# Shaping a nanobody against Immunity protein 53

A surface that mixes hydrocarbon with polar groups poses two problems at once. A binder must cover the greasy side chains, and it must replace the hydrogen bonds to water that polar groups lose on burial. This site on Immunity protein 53, from Actinomycetes, was such a surface, with leucine, isoleucine and tryptophan among asparagine, serine and charged residues.

Target sequence: MPDMPKAVIQPTRFDVSCLPLDDINALGFTVTVEYRGRDKWAVLNSRWCLSSTGEWDWESIPSEREDDWLATHRFDLETAKRLAMEAAPKMTCNGWTVADALASIQRRAEEAEDRG

Starting nanobody: QVQLVESGGGLVQAGGSLRLSCAASGFTDDDFIMAWFRRAPGKEREFVAAIIVKNGRTYYADSVKGRFTISRDHAKNTVSLQMNSLRPEDTAVYYCAAVEDFGILLNFENSYEYWGQGTRVTVSA

The predicted pose of the binder on its target:
């Protein structure tokens, strides 16, 4: 009986959000944890990359990144997940907090029910 | 440099249909969001629909859900808005918009970096 090679599920991205992923505003409040090779992960919102000191820096193209910059913007998976879980509730976008975005979701759901 | 060009506007009777197109040039890849906004006479510009060009995921204002469909052409950076069951309140200038930063509020006009000149849609009773 021939043995087939075993496939392994290898996640490379986690989306961390206080909002439902399908909401129109989810992109502005989602923190992603993305694999960057050699067991290192980045913590991102769009192209904003979280540093080890908790600051968001615009991530340039790969050829412009220095080794010392990478050292402060790459984490092991468990650290990256923790940082993303801590950051997601604190995200703001265009002056909106997470609470504002959740209130908007509730308002739109109520308006849709009224239209029937 | 990024440019957006709308086309397809016109006059149509209530209950009719119209298809708008927006051609984007100057982007280096398909990693951007395109959206339609509209401005009725005497009103503020409002969100209509958006599409994440790379993966085709779509979003709609509640007032147009089920009547309008935003779609993309995979071979070109062209996005269309199919408008069915048109009503007089759909009368507006329709604007195409685009942005590369996905960390935005999709329904805020200030989220969008690039704008077309607009195409007029008039829906007669």
């Amino acid at each position: 009986m021939p043995d087939m090679p075993k496939a392994v599920i290898q996640p490379t991205r986690f989306d961390v959000s206080c909002l439902p992923l399908d909401d129109i505003n989810a992109l502005g409040f989602t923190v992603t944890v993305e694999y960057r090779g050699r067991d290192k992960w980045a913590v991102l919102n769009s192209r904003w990359c979280l540093s080890s000191t908790g600051e968001w820096d615009w991530e340039s193209i790969p050829s412009e990144r220095e080794d010392d910059w990478l050292a402060t913007h790459r984490f092991d998976l468990e650290t990256a997940k923790r940082l993303a879980m801590e950051a997601a509730p604190k995200m703001t976008c265009n002056g909106w907090t997470v609470a504002d975005a959740l209130a908007s979701i509730q308002r739109r759901a109520e308006e849709a029910e009224d239209r029937g | 440099q990024v440019q957006l060009v709308e086309s397809g506007g016109g006059l149509v009777q209530a209950g009719g249909s119209l298809r708008l197109s927006c051609a984007a040039s100057g982007f280096t890849d398909d990693d951007f969001i395109m959206a339609w906004f509209r401005r009725a006479p005497g009103k503020e510009r409002e969100f209509v629909a958006a599409i994440i060009v790379k993966n085709g995921r779509t979003y709609y204002a509640d007032s147009v859900k089920g009547r309008f469909t935003i779609s993309r052409d995979h071979a070109k950076n062209t996005v269309s808005l199919q408008m069915n069951s048109l009503r007089p309140e759909d009368t507006a200038v329709y604007y195409c918009a685009a942005v590369e930063d996905f960390g935005i509020l999709l329904n805020f006009e200030n989220s969008y970096e690039y704008w077309g000149q607009g195409t007029r849609v008039t829906v007669s009773a």

Nothing was measured at the bench: all structures and outcomes were computed. Numbering is sequential along each chain and follows no antibody scheme.

The starting nanobody, the first lead, made most of its contacts through CDR3, its third binding loop. Each step applied a set of mutations to the current lead.

Step 1. D101Y with F108Q was predicted to impair binding. In the lead's CDR3, D101 hydrogen-bonded to target S46, and F108 lay against target N94 and W96. The variant could not be placed reliably on the target. Either swapping a small acid for a bulky ring or trading an aromatic face for an amide could have been responsible, and neither was kept.

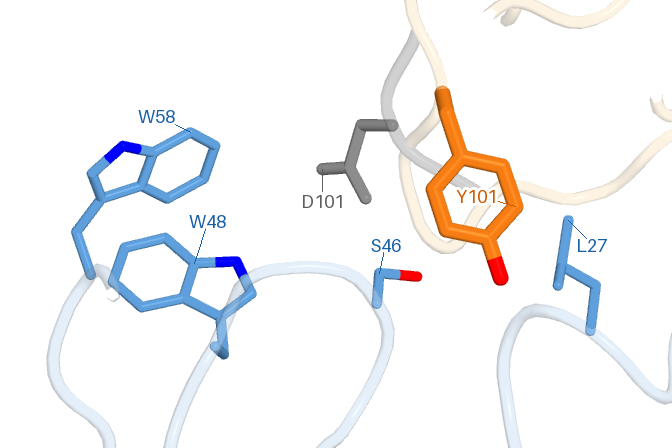
D101Y beside target L27, S46, W48 and W58, with the old side chain gray, the new one orange and target residues blue. Only one of the repeated predictions is pictured each time, with dashes for its possible hydrogen bonds; the text follows the consensus of the predictions, so the two can differ.

Step 2. Y59K and S111R were predicted to leave the nanobody far less able to bind. Y59, in CDR2, had covered target I24, while S111 in CDR3 hydrogen-bonded to target N94. No dependable pose emerged, but long, positively charged side chains plausibly suited neither a hydrocarbon contact nor a short polar one. Both were dropped.

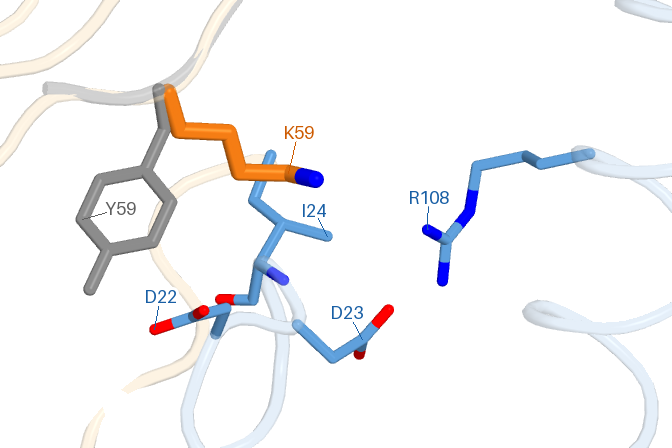
Y59K near target D22, D23 and I24, with the variant overlaid on the earlier pose.

Step 3. With F102T, L105Q and N107F, all in CDR3, predicted affinity was much lower, and the lead stood. The F102 backbone had bonded to target S46, N107 had touched target I24, and L105 had nestled among target N25, F29, C93, N94 and W96. Putting an amide in that partly hydrophobic pocket was a plausible cost, although the variant's uncertain placement left the cause open.

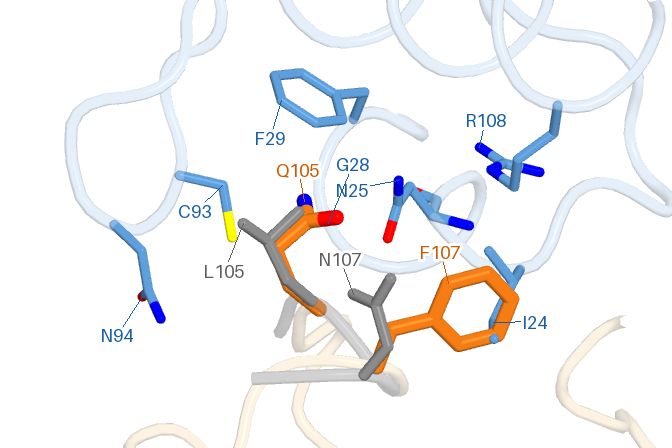
L105Q and N107F overlaid on the earlier pose, near target I24, N25, F29 and C93.

Step 4. Against the current lead, the D101N, I104M, L106A variant was modelled as a far weaker binder, and it was discarded. Besides the bond from D101 to target S46, the lead had a backbone bond from I104 to target G28, and L106 rested on target I24 and L27. Alanine would cover much less of that hydrocarbon, but there was no trustworthy pose to confirm this.

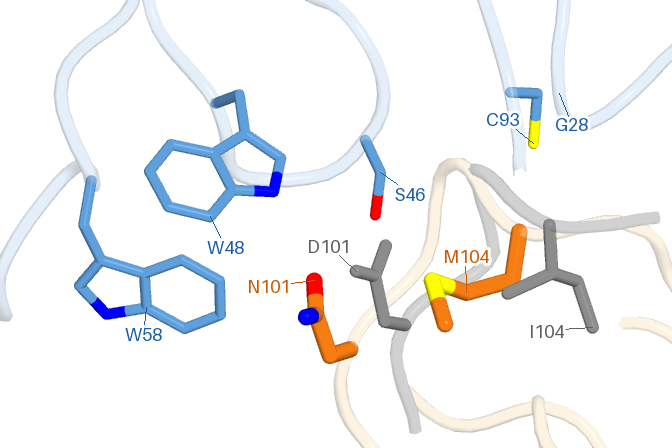
D101N and I104M with target G28, S46, W48 and C93.

Step 5. G103Y with I104T was expected to weaken binding and was not retained. G103 in CDR3 had only grazed target L27, G28, N45, S46 and C93, next to the backbone bond made by binder I104. The new contacts were uncertain. Tyrosine may have been too large for the space, or threonine may have altered the loop's shape.

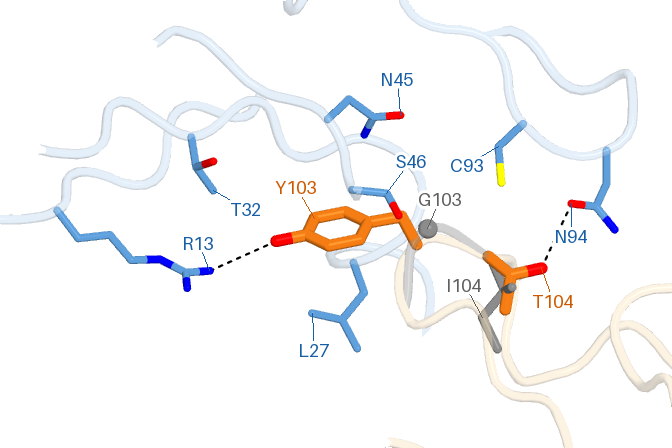
G103Y and I104T among target L27, N45, S46 and C93.

Step 6. F32Y and F102T were predicted to leave the nanobody better able to bind. T102 kept the backbone hydrogen bond to target S46 and added one through its hydroxyl, which phenylalanine lacks. Position 32, in CDR1, made no lasting target contact before or after. Threonine was thus the likelier contributor, though it was not tested alone, and both mutations entered the lead.

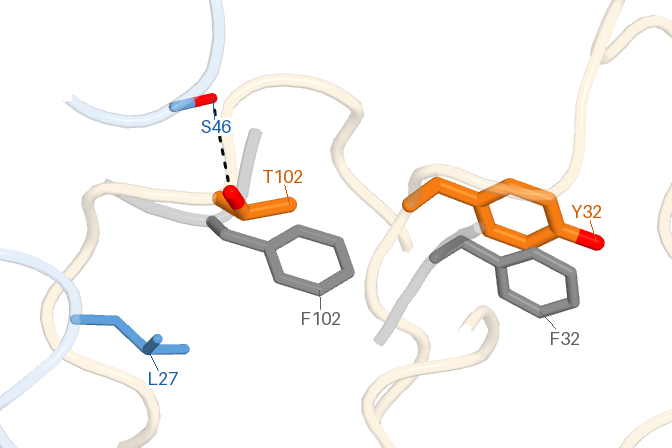
F102T and F32Y with target L27 and S46.

Step 7. With R57F and F108I, modelled affinity was lower, so the lead was unchanged. R57 in CDR2 had formed a salt bridge with target D22, whereas phenylalanine found no steady partner. I108 lost the packing on target W96 and only brushed N94. Losing either the charge pair or the broad aromatic contact could explain the decline.

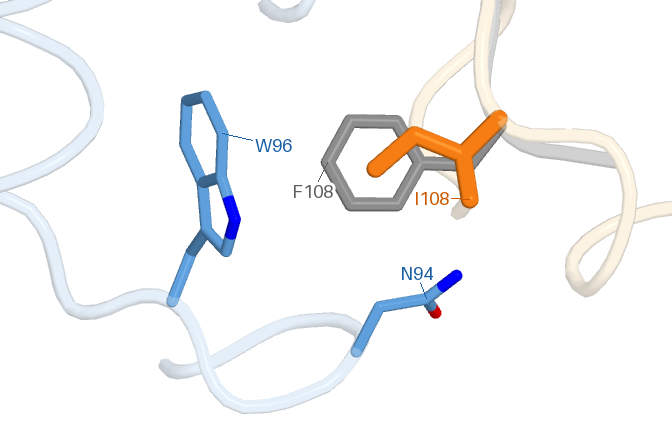
F108I beside target N94 and W96.

Step 8. The L105V, L106F variant was predicted to be a much weaker binder than the current lead and was set aside. L105 had occupied the pocket by target F29 and W96, and L106 had covered target I24 and L27. The variant had no reliable placement. Both replacements were still hydrophobic, which suggested that shape mattered: valine is shorter than leucine, and phenylalanine is larger and flatter.

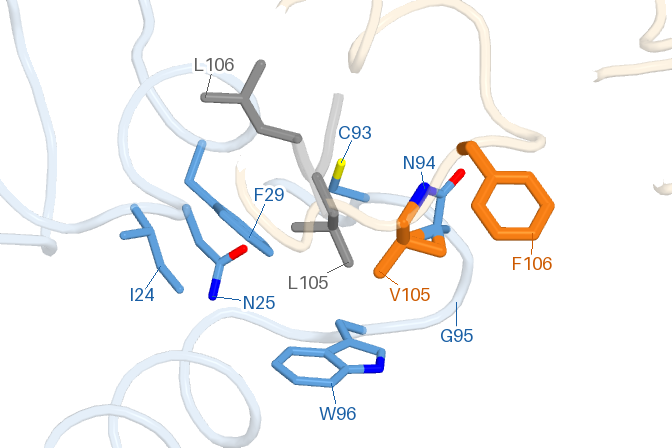
L105V and L106F near target I24, F29, C93 and W96.

Step 9. E100D with G103N was predicted to improve binding, and both were carried forward. Where glycine had scarcely made contact, N103 hydrogen-bonded to the backbone of target G28 and T92, and both bonded to and lay against target N45. An amide can donate and accept hydrogen bonds, which seemed to suit this polar gap. Binder position 100 went from slight contact to a backbone bond with target R47. Nearby, T102 gained packing on target L27 and L105 a backbone bond to target N94, while D101, I104 and L106 lost contacts with target W48, G28 and L27, respectively.

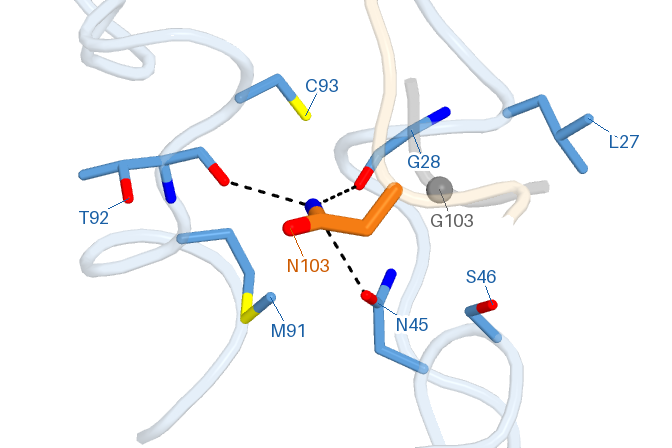
G103N among target G28, N45, T92 and C93.

Step 10. N107L and F108Y were expected to leave the nanobody less able to bind, and were not adopted. Position 107 lay against target I24 and position 108 against target W96, both before and after. The contacts did not explain the loss.

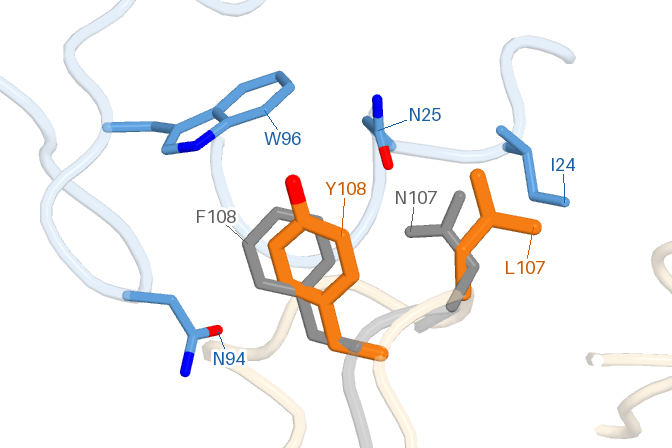
N107L and F108Y with target I24, N25, N94 and W96.

Step 11. With I52E, N107D and S111G, computed affinity was higher, and this variant became the current lead. E52 in CDR2 still rested on target L27, and D107 on target I24, while G111 gave up the hydrogen bond to target N94. Binder D101 switched its hydrogen bond from target S46 to W48, D31 stopped packing against target R47, and D62 lost its salt bridge to target R115. These contacts offered no clear reason for the gain.

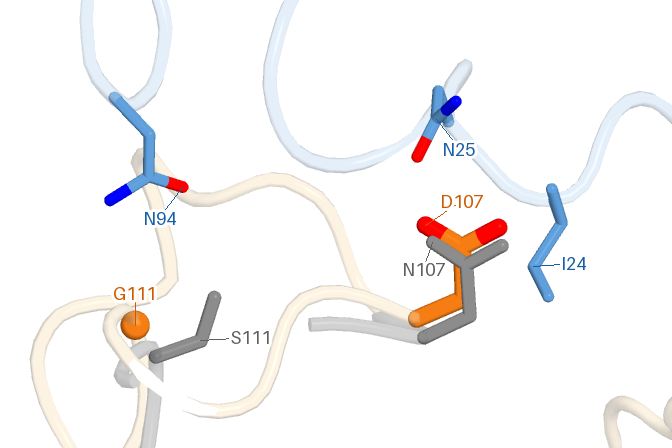
N107D and S111G near target I24, N25 and N94.

Step 12. Compared with the current lead, the E52I, T102E, D107H variant was modelled as a far weaker binder and went no further. E52 and D107 had touched target L27 and I24, respectively, while T102 both covered target L27 and bonded to S46. No convincing pose was found. Glutamate may have been unable to match threonine's compact pairing of methyl and hydroxyl, though two of the previous step's mutations were also lost.

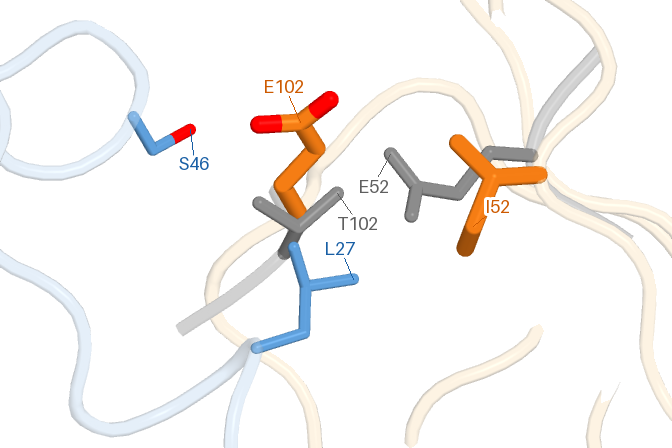
T102E and E52I beside target L27 and S46.

Step 13. R57H with G111Q was expected to impair binding, leaving the lead in place. Histidine lost arginine's salt bridge to target D22 and its hydrogen bond to the backbone of target L21. Q111 packed against and bonded to target N94, which glycine had only skimmed, and other CDR3 contacts came and went. The loss of arginine's reach and charge may have outweighed the new contacts.

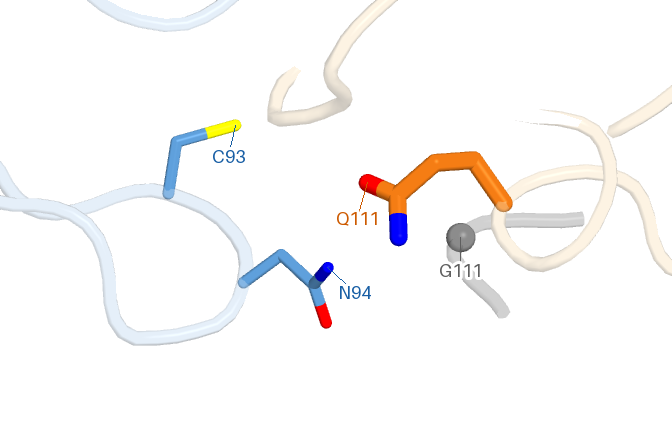
G111Q with target C93 and N94.

Step 14. I33Q, D100T and L105D were predicted to leave the nanobody much less able to bind, and were rejected. I33 in CDR1 had leaned on target L27, D100 had made only glancing contacts, and L105 had filled its pocket. The variant's position was unresolved. Burying a carboxylate beside target F29 and W96 would be costly, making L105D a likely but unproven cause.

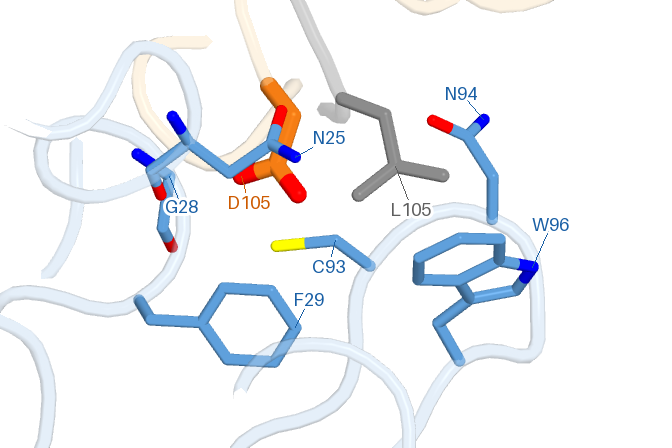
L105D overlaid on the earlier pose, among target N25, F29, C93 and W96.

Step 15. With D107N and Y112W, predicted affinity was far lower, and neither was kept. D107 had packed against target I24, but N107 only brushed I24 and N25. Position 112 in CDR3 had no stable target contact in either form, and binder D101 and N103 even gained contacts. The interface changes did not account for so large a drop.

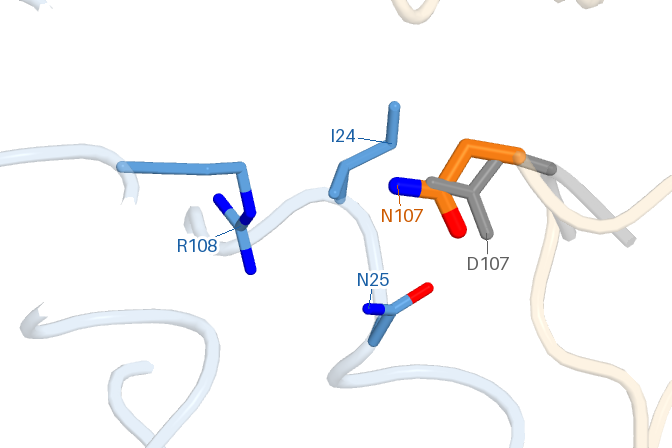
D107N near target I24, N25 and R108.

Step 16. The D31W, L106M, D107W variant was expected to be a far weaker binder than the current lead, which remained. D31 in CDR1 had made a backbone bond to target R47. L106 and D107 had both lain against target I24, with L106 also bonding through its backbone to target N25. The tryptophans may have crowded the interface, but no reliable pose was available to show it.

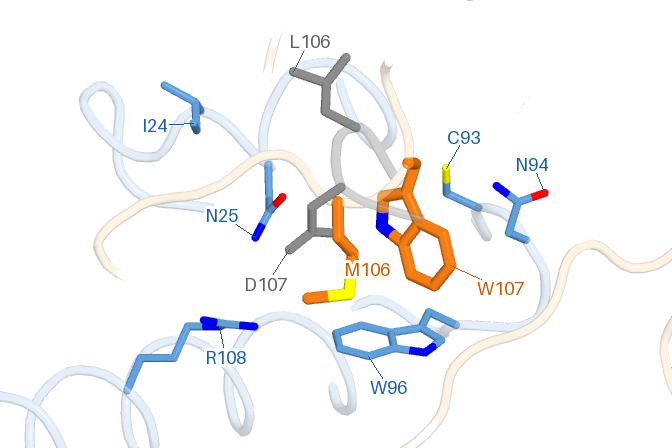
D107W and L106M with target I24, N25, N94 and W96.

Step 17. D101Y with L105W was predicted to impair binding severely and was discarded. D101 had hydrogen-bonded to target W48 and rested against W48 and W58, while L105 sat in the pocket by target F29 and W96. The variant could not be positioned with confidence. Large rings plausibly overfilled one or both sites.

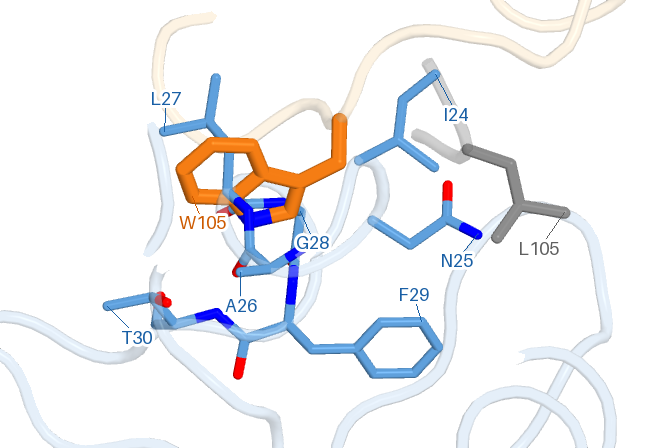
L105W overlaid on the earlier pose, near target N25, G28 and F29.

The best design overall came from step 11 and carried F32Y, I52E, E100D, F102T, G103N, N107D and S111G. It was predicted to bind far better than the start, with a confidently modelled interface.

Final sequence: QVQLVESGGGLVQAGGSLRLSCAASGFTDDDYIMAWFRRAPGKEREFVAAIEVKNGRTYYADSVKGRFTISRDHAKNTVSLQMNSLRPEDTAVYYCAAVDDTNILLDFENGYEYWGQGTRVTVSA

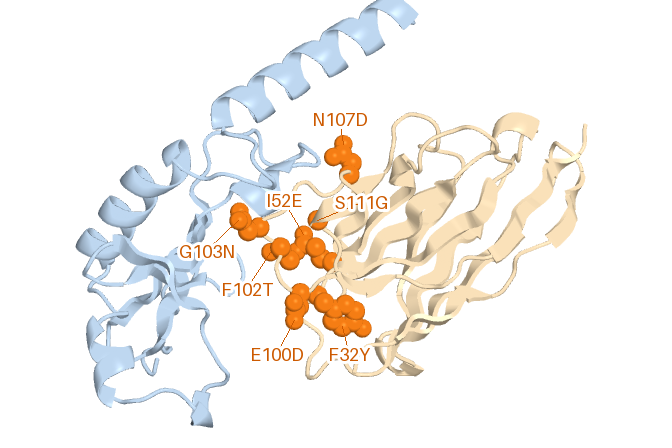
The final complex, with the target pale blue, the binder pale orange and side chains that differ from the start as orange spheres.

The predictions favored a binder with a hydrophobic core and compact polar neighbors, although mutations always came in groups, so each preference is an inference. The core was leucine at 105 in the pocket by target F29, C93 and W96, leucine at 106 on target I24, and phenylalanine at 108 by target N94. Binder F47, Y59 and D107 also covered target I24, and I33 and E52 covered target L27. On the polar side, the predictions favored aspartate at 101 for target W48, threonine at 102 for S46, asparagine at 103 for G28, N45 and T92, and arginine at 57 for D22, with binder D29 and D31 engaging target R47. They disfavored every combination that made position 105 polar, shorter or bulkier, replaced L106, F108 or R57, or put an aromatic ring at 101, 103 or 107.